Q: The target is a bacterial PqqD family protein: METIDTILDFLRREGRLTELAVSPSGFVFDPRSGQSYTLNPTGVFFLTQLRDGGDAATAASAAAEQFGVSCALTRGAVEGFVRQLKRVLA

The starting binder is a nanobody, numbered sequentially along its chain: DVQLVESGGGLVHPGGSLRLSCAASGRTFSLNLMGWFRQAPGKDREFVAAIRWRGGITYYADSVQGRFTISRDNDKNSVYLQMNSLKPEDTAVYYCAAQRSGKVRGGLSPIDYWGRGTQVTVSS

This is the structural model for those sequences.
């Protein structure tokens, strides 16, 4: 299983995170594929944190504070999110 | 499947108004949301407005907030985009879009259906 850090390094090296056009309401356009998506509020938060250069652990801690939930839950959520990005964007 | 047909595009002077319509047909009972995206020449497609199929919550891009209004007619499976105070920057092909209800994994869900688009041109 590919590590979360390896996935993030790939997405960043390929410019995939910064290339997306993302609205605050969670509407996303990927100009490379021409595909559009919606993100839930947690996904918008994670994408913003990761686009700003944060690692998964930092994004999880920030989300735990932002949404008032445990860090264990947000660690699992950000890992799932990053793997979803790999499946969709790669 | 779902088919989307747009209408109402055209030419208008700055400050004018247009109303776009999008009729959905087919298996529409499973839709999550419908809305509008636009694409100007040489630019990326961008979100304009959307409305949830259930509950009617609306969303707008910052660039159109206060000028555009999205609405729906449940009986006709249609959405409308009332565009007021139009600016040259609003010139684009406007695409109707719809998303199915479905299992969401990781919080990212594709837009499933697109119309053919309708041209809106705002020019003196």
């Amino acid at each position: 299983m590919e590590t979360i850090d390896t996935i993030l390094d790939f997405l960043r090296r390929e410019g995939r995170l910064t290339e997306l056009a993302v609205s605050p309401s969670g509407f996303v356009f990927d100009p490379r594929s021409g595909q559009s998506y919606t993100l839930n509020p947690t996904g918008v938060f994670f994408l913003t944190q990761l686009r700003d250069g944060g690692d998964a652990a930092t994004a999880a801690s920030a989300a735990a504070e932002q949404f008032g939930v445990s860090c264990a839950l947000t660690r699992g959520a950000v890992e799932g999110f990053v793997r979803q990005l790999k499946r969709v964007l790669a | 499947d779902v088919q989307l047909v747009e209408s109402g595009g055209g030419l208008v002077h700055p400050g004018g108004s247009l109303r776009l319509s999008c009729a959905a047909s087919g298996r529409t009972f499973s839709l999550n949301l419908m809305g509008w995206f636009r694409q100007a020449p040489g630019k990326d497609r961008e979100f304009v407005a959307a409305i949830r199929w259930r509950g009617g919550i609306t969303y707008y891009a910052d660039s159109v907030q206060g000028r555009f209004t999205i609405s729906r007619d449940n009986d006709k499976n249609s959405v409308y985009l009332q565009m007021n105070s139009l600016k040259p920057e609003d010139t684009a092909v406007y695409y109707c879009a719809a998303q199915r209800s479905g299992k969401v994994r990781g919080g990212l869900s594709p837009i499933d259906y697109w119309g053919r688009g309708t041209q809106v041109t705002v020019s003196s």

A: All structures and effects here come from computation, not from experiment.

Q: How does the binder mutation pair L33F+Q99R change predicted binding?

A: It erodes it severely. The binder's L33, in CDR1, rests against target F27, and its Q99, in CDR3, hydrogen-bonds to target T38. With both enlarged, no reliable complex emerges. Crowding is plausible, but neither mutation can be singled out.

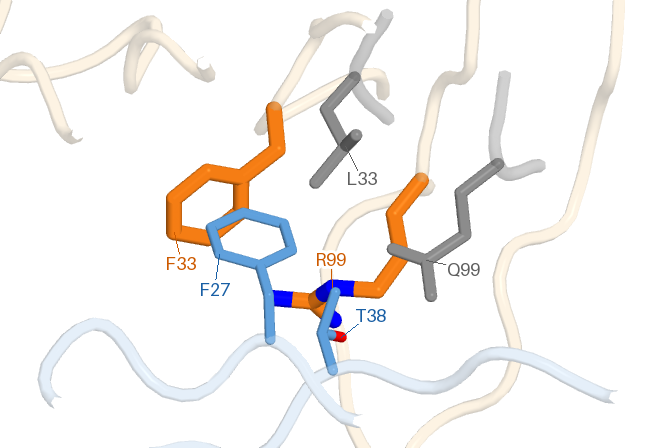
L33F+Q99R near target F27 and T38, with old side chains gray, new ones orange and target residues blue. Only one of the repeated predictions is pictured each time, with dashes for its possible hydrogen bonds; only those that persist from model to model count as bonds in the text.

Q: Is A50Y bad news for binding?

A: Yes, very bad in the prediction. The binder's small A50, in CDR2, touches target F27, and with tyrosine the binder cannot be placed with confidence. There is probably no room for another ring.

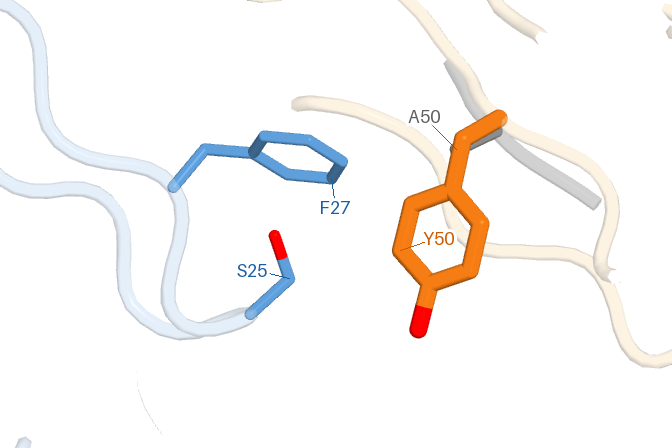
A50Y with target S25 and F27.

Q: Would L108V be a gain or a loss?

A: A predicted gain, so it becomes the running best. In CDR3, leucine contacts target Y37, L39, Q84 and V88. Valine trades V88 for F81, and the shorter side chain may sit better in this largely hydrophobic patch. Nearby, binder R105 exchanges its backbone hydrogen bond to target Q84 for side-by-side packing.

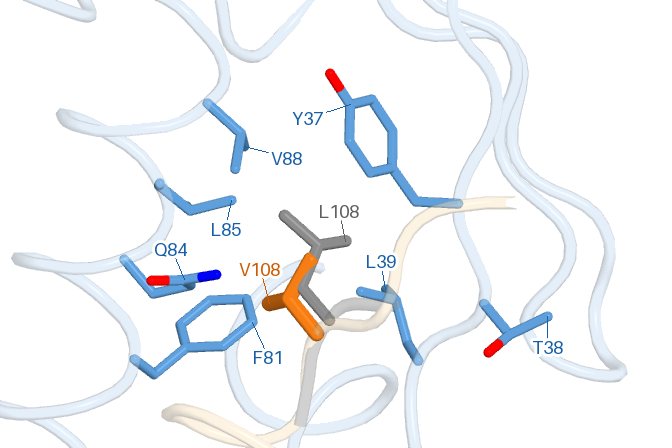
L108V among target Y37, T38, L39, F81, Q84, L85 and V88.

Q: Does the I111Y variant bind less well than the running best?

A: Yes, far less well, as modelled. The binder's I111, in CDR3, pairs backbone to backbone with target S36 and lies against S36 and Y37. Tyrosine yields no trustworthy arrangement, perhaps because its bulk pushes the paired backbones apart.

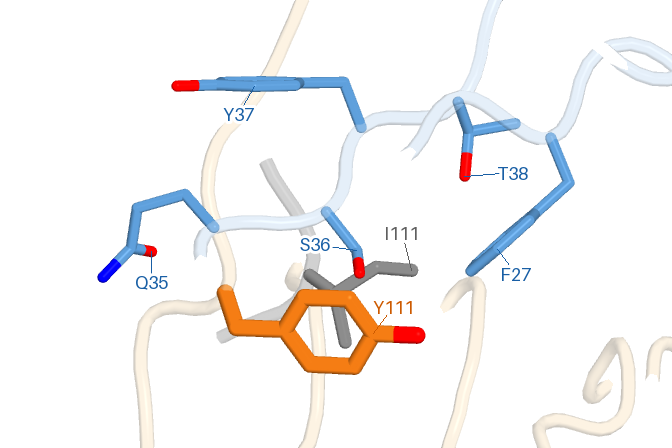
I111Y with target F27, Q35, S36, Y37 and T38.

Q: Does G106Y+I111Y reduce binding?

A: Yes, a large reduction is predicted. The binder's G106, in CDR3, only grazes target G80, F81 and Q84, and the variant has no dependable fit. I111Y does this alone, so little can be learned about G106Y.

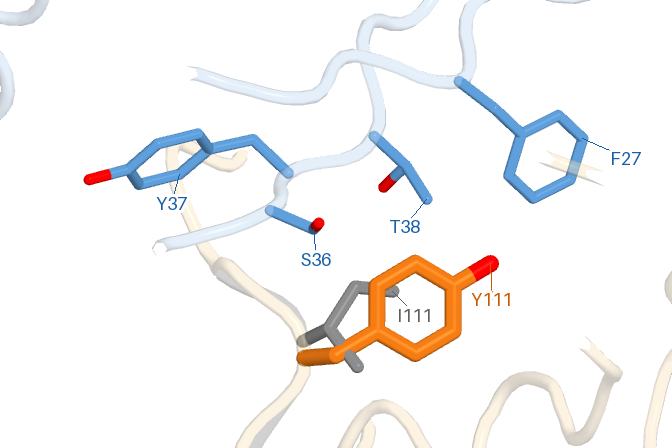
I111Y near target F27, S36, Y37 and T38, with the variant laid onto the earlier design's pose.

Q: Tighter or looser after P110R?

A: Tighter, by prediction, and it joins L108V in the running best. Arginine keeps proline's contact with target Y37, while neighbouring binder I111 now also touches target T38. Removing the rigid proline may let CDR3 settle closer to the target strand.

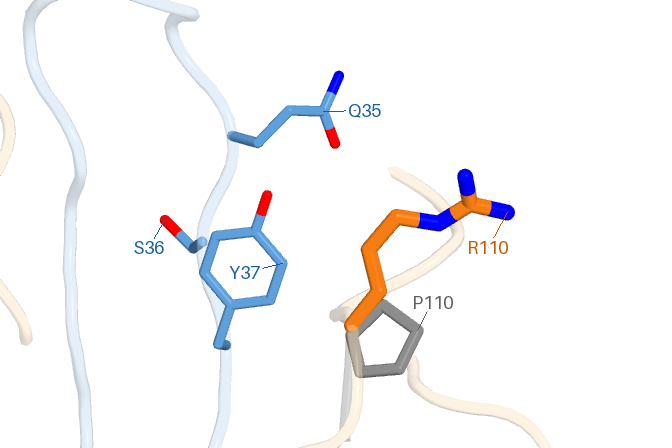
P110R with target Q35, S36 and Y37.

Q: What does Q99H do to binding?

A: It sharply erodes predicted binding. Glutamine hydrogen-bonds to target T38, whereas histidine leaves the complex uncertain. A stiff ring may be unable to reproduce the flexible amide's reach and geometry.

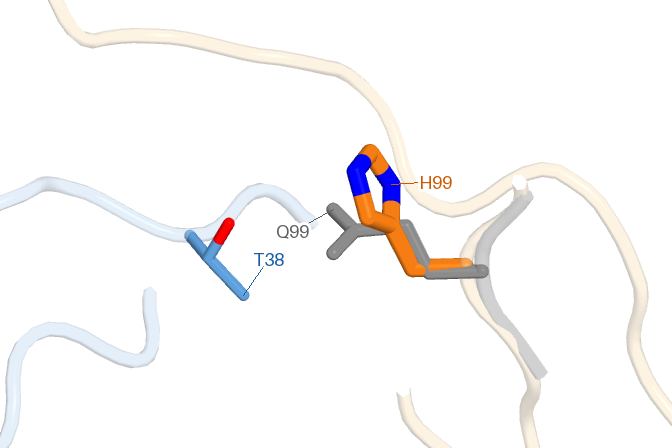
Q99H beside target T38, with the variant laid onto the earlier design's pose.

Q: Is Y59L bad news?

A: Yes, the computed loss is large. The binder's Y59, in CDR2, covers target S25 and F27, and leucine gives no credible placement. The broad aromatic face probably supplies packing that leucine cannot.

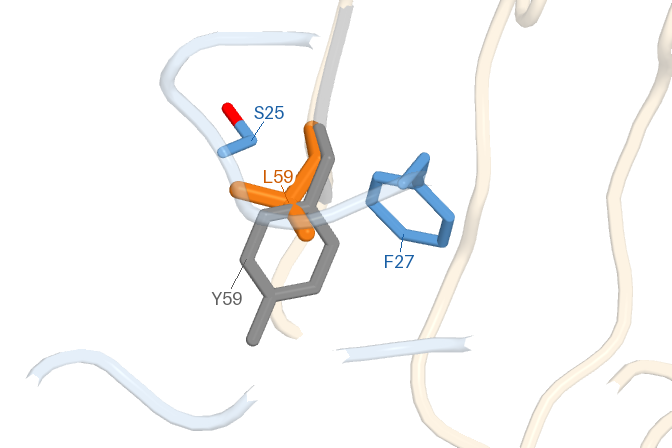
Y59L near target S25 and F27, with the variant laid onto the earlier design's pose.

Q: Gain or loss with S109A?

A: A heavy predicted loss. The binder's S109, in CDR3, makes a backbone-to-backbone hydrogen bond with target T38. Alanine could in principle keep it, yet no reliable complex forms in the model. The contacts don't explain why.

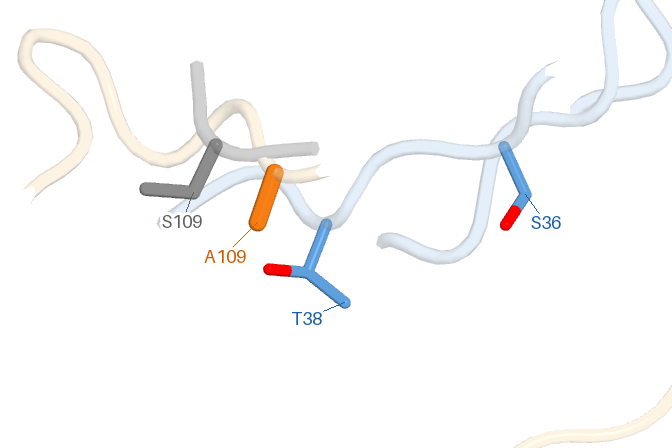
S109A with target S36 and T38.

Q: Does S109N bind less well than the running best?

A: Yes, it is expected to bind less well, though the complex holds together. The backbone bond to target T38 survives. Binder R110 picks up target Q35, while binder R105 loses its packing against target Q84, but these shifts offer no clear cause.

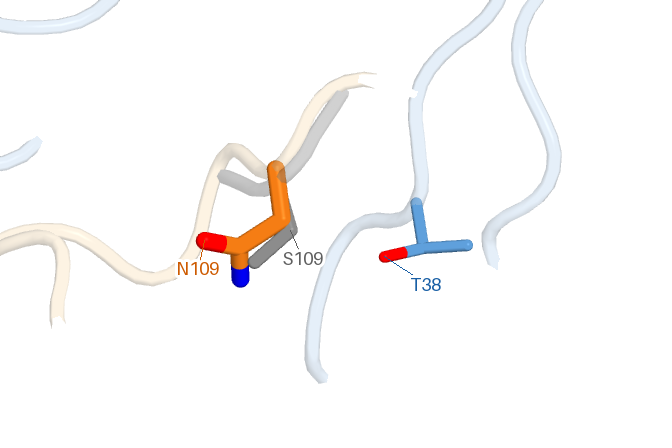
S109N beside target T38.

Q: Does A50T reduce binding?

A: Yes, greatly, according to the prediction. Replacing the alanine next to target F27 again leaves no convincing fit. Since threonine and tyrosine both do this, the space seems too tight for even modest growth.

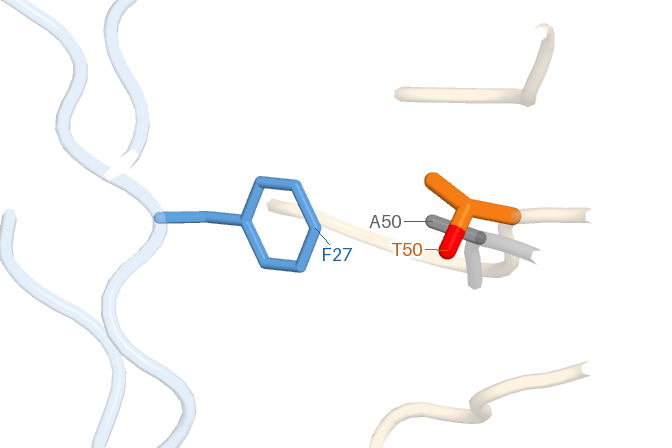
A50T beside target F27.

Q: Tighter or looser after G106L?

A: Much looser, as computed. Glycine brushes target G80, F81 and Q84, and with leucine the binder's position becomes uncertain. A branched hydrophobic group may suit this spot poorly, though the contacts don't settle it.

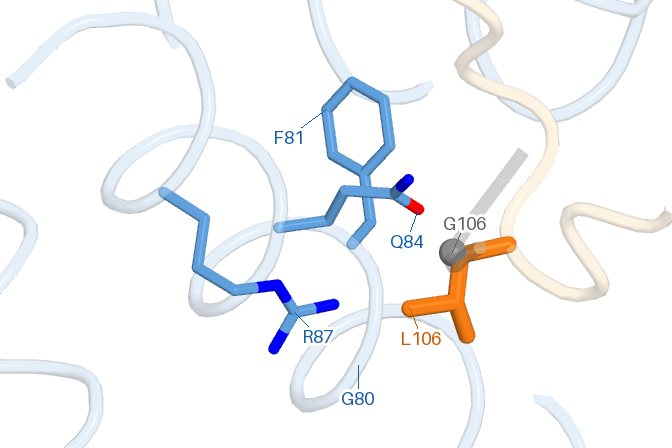
G106L with target G80, F81, Q84 and R87.

Q: How does Q99E+R105D change binding?

A: It badly erodes predicted binding. The binder's R105, in CDR3, leans on target Q84 close to the like-charged target R87, so aspartate could relieve repulsion. But glutamate also replaces the amide that bonds to target T38, and no dependable complex results. Either mutation could be responsible.

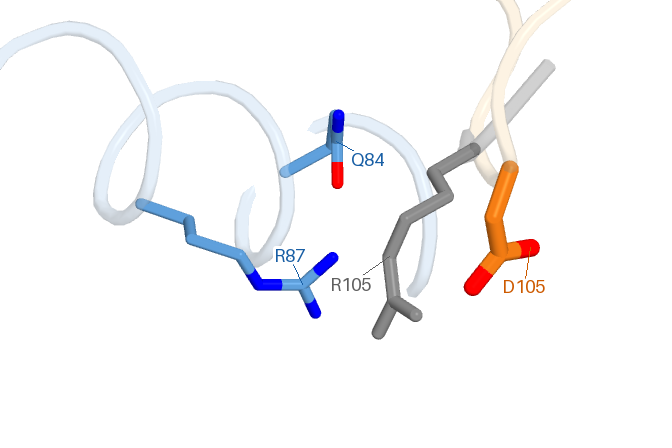
R105D with target Q84 and R87.

Q: Is G106E+G107Y bad news for binding?

A: No, it is predicted to be good news, and both mutations enter the running best. Binder Y107 keeps glycine's backbone pairing with target N40, and now lies against target N40, T42, A77, G80, F81 and Q84. Binder E106, where glycine made only glancing contact, gains a backbone hydrogen bond to target N40.

Binder R105, Y107 and V108 each form a backbone hydrogen bond to target Q84, and binder Q99 adds packing on target T38. R105 stops packing against Q84 and leaves target R87 behind, while binder D44 loses target P31. The ring filling space between the target's helices is an attractive explanation, but neither mutation appears alone.

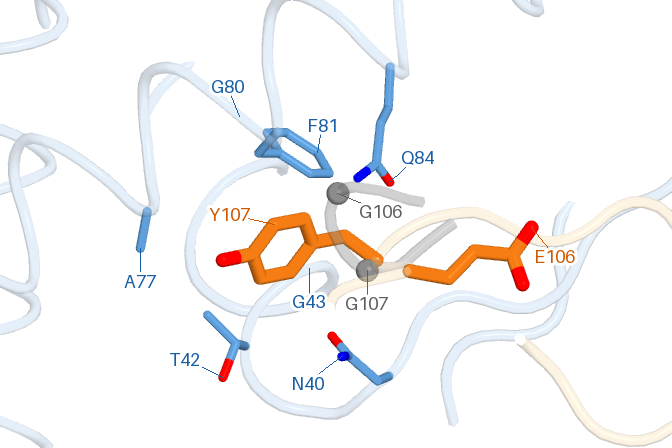
G106E+G107Y among target N40, T42, G43, A77, G80, F81 and Q84.

Q: Would I111L be a gain or a loss?

A: A loss, in the model. Leucine retains the backbone bond to target S36 and touches S36 and T38, but gives up Y37. Together with I111Y, this suggests that isoleucine's particular shape fits the strand.

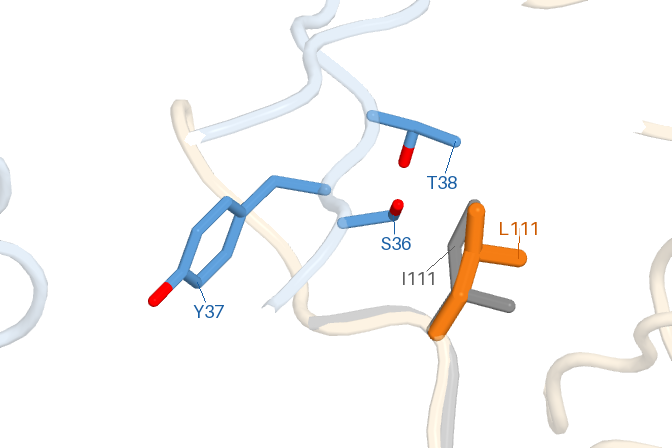
I111L with target S36, Y37 and T38.

Q: Does S109K bind less well than the running best?

A: No, it is predicted to bind better, and it is kept. Lysine makes the same backbone bond to target T38 as serine, with no new contact. The contacts do not reveal why it helps when alanine and asparagine hurt.

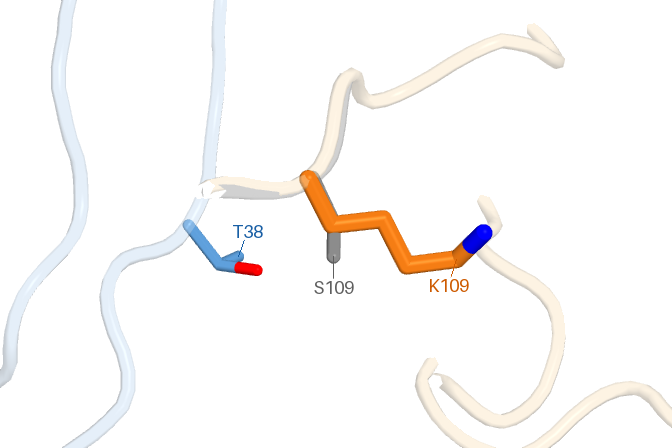
S109K beside target T38.

Q: Which design is best overall?

A: The one carrying G106E+G107Y+L108V+S109K+P110R, all in CDR3. It is predicted to bind far better than the start, with a confidently modelled interface.

Its sequence is: DVQLVESGGGLVHPGGSLRLSCAASGRTFSLNLMGWFRQAPGKDREFVAAIRWRGGITYYADSVQGRFTISRDNDKNSVYLQMNSLKPEDTAVYYCAAQRSGKVREYVKRIDYWGRGTQVTVSS

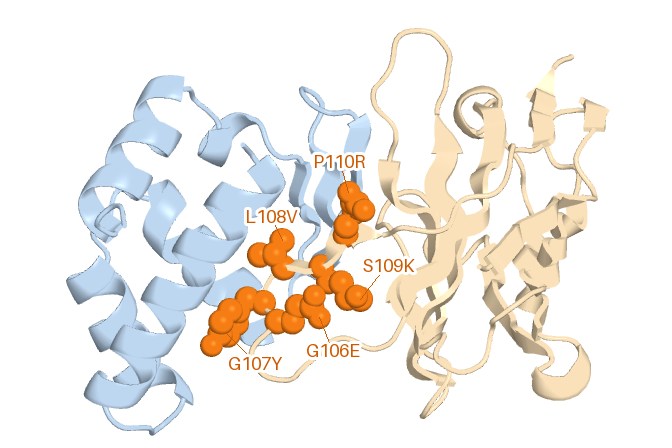
The whole final complex, with the target pale blue, the binder pale orange and side chains that differ from the start as orange spheres.

Q: What does this target want from a binder?

A: The predictions favor a CDR3 that runs along the target's strand, pairing the backbones of binder 111, 109 and 107 with target S36, T38 and N40. On that scaffold they favor isoleucine at 111 and a compact hydrophobic valine at 108, against target Y37, L39, F81 and V88. They also favor tyrosine at 107, reaching the helices around target T42, A77 and F81, together with glutamate at 106. Arginine at 110 and lysine at 109 help, although no salt bridge accounts for either.

Elsewhere they favor keeping glutamine at binder 99 for target T38, and a small alanine at 50 and an aromatic tyrosine at 59 around target F27. Binder L33 and F47 also touch F27, while framework F37 and W114 meet target S36, and D44 and R45 meet target F29, though none of these is tested alone.

The changes to avoid, as modelled, are larger side chains at binder 50, histidine at 99, leucine at 59 or 106, alanine or asparagine at 109, and tyrosine or leucine at 111.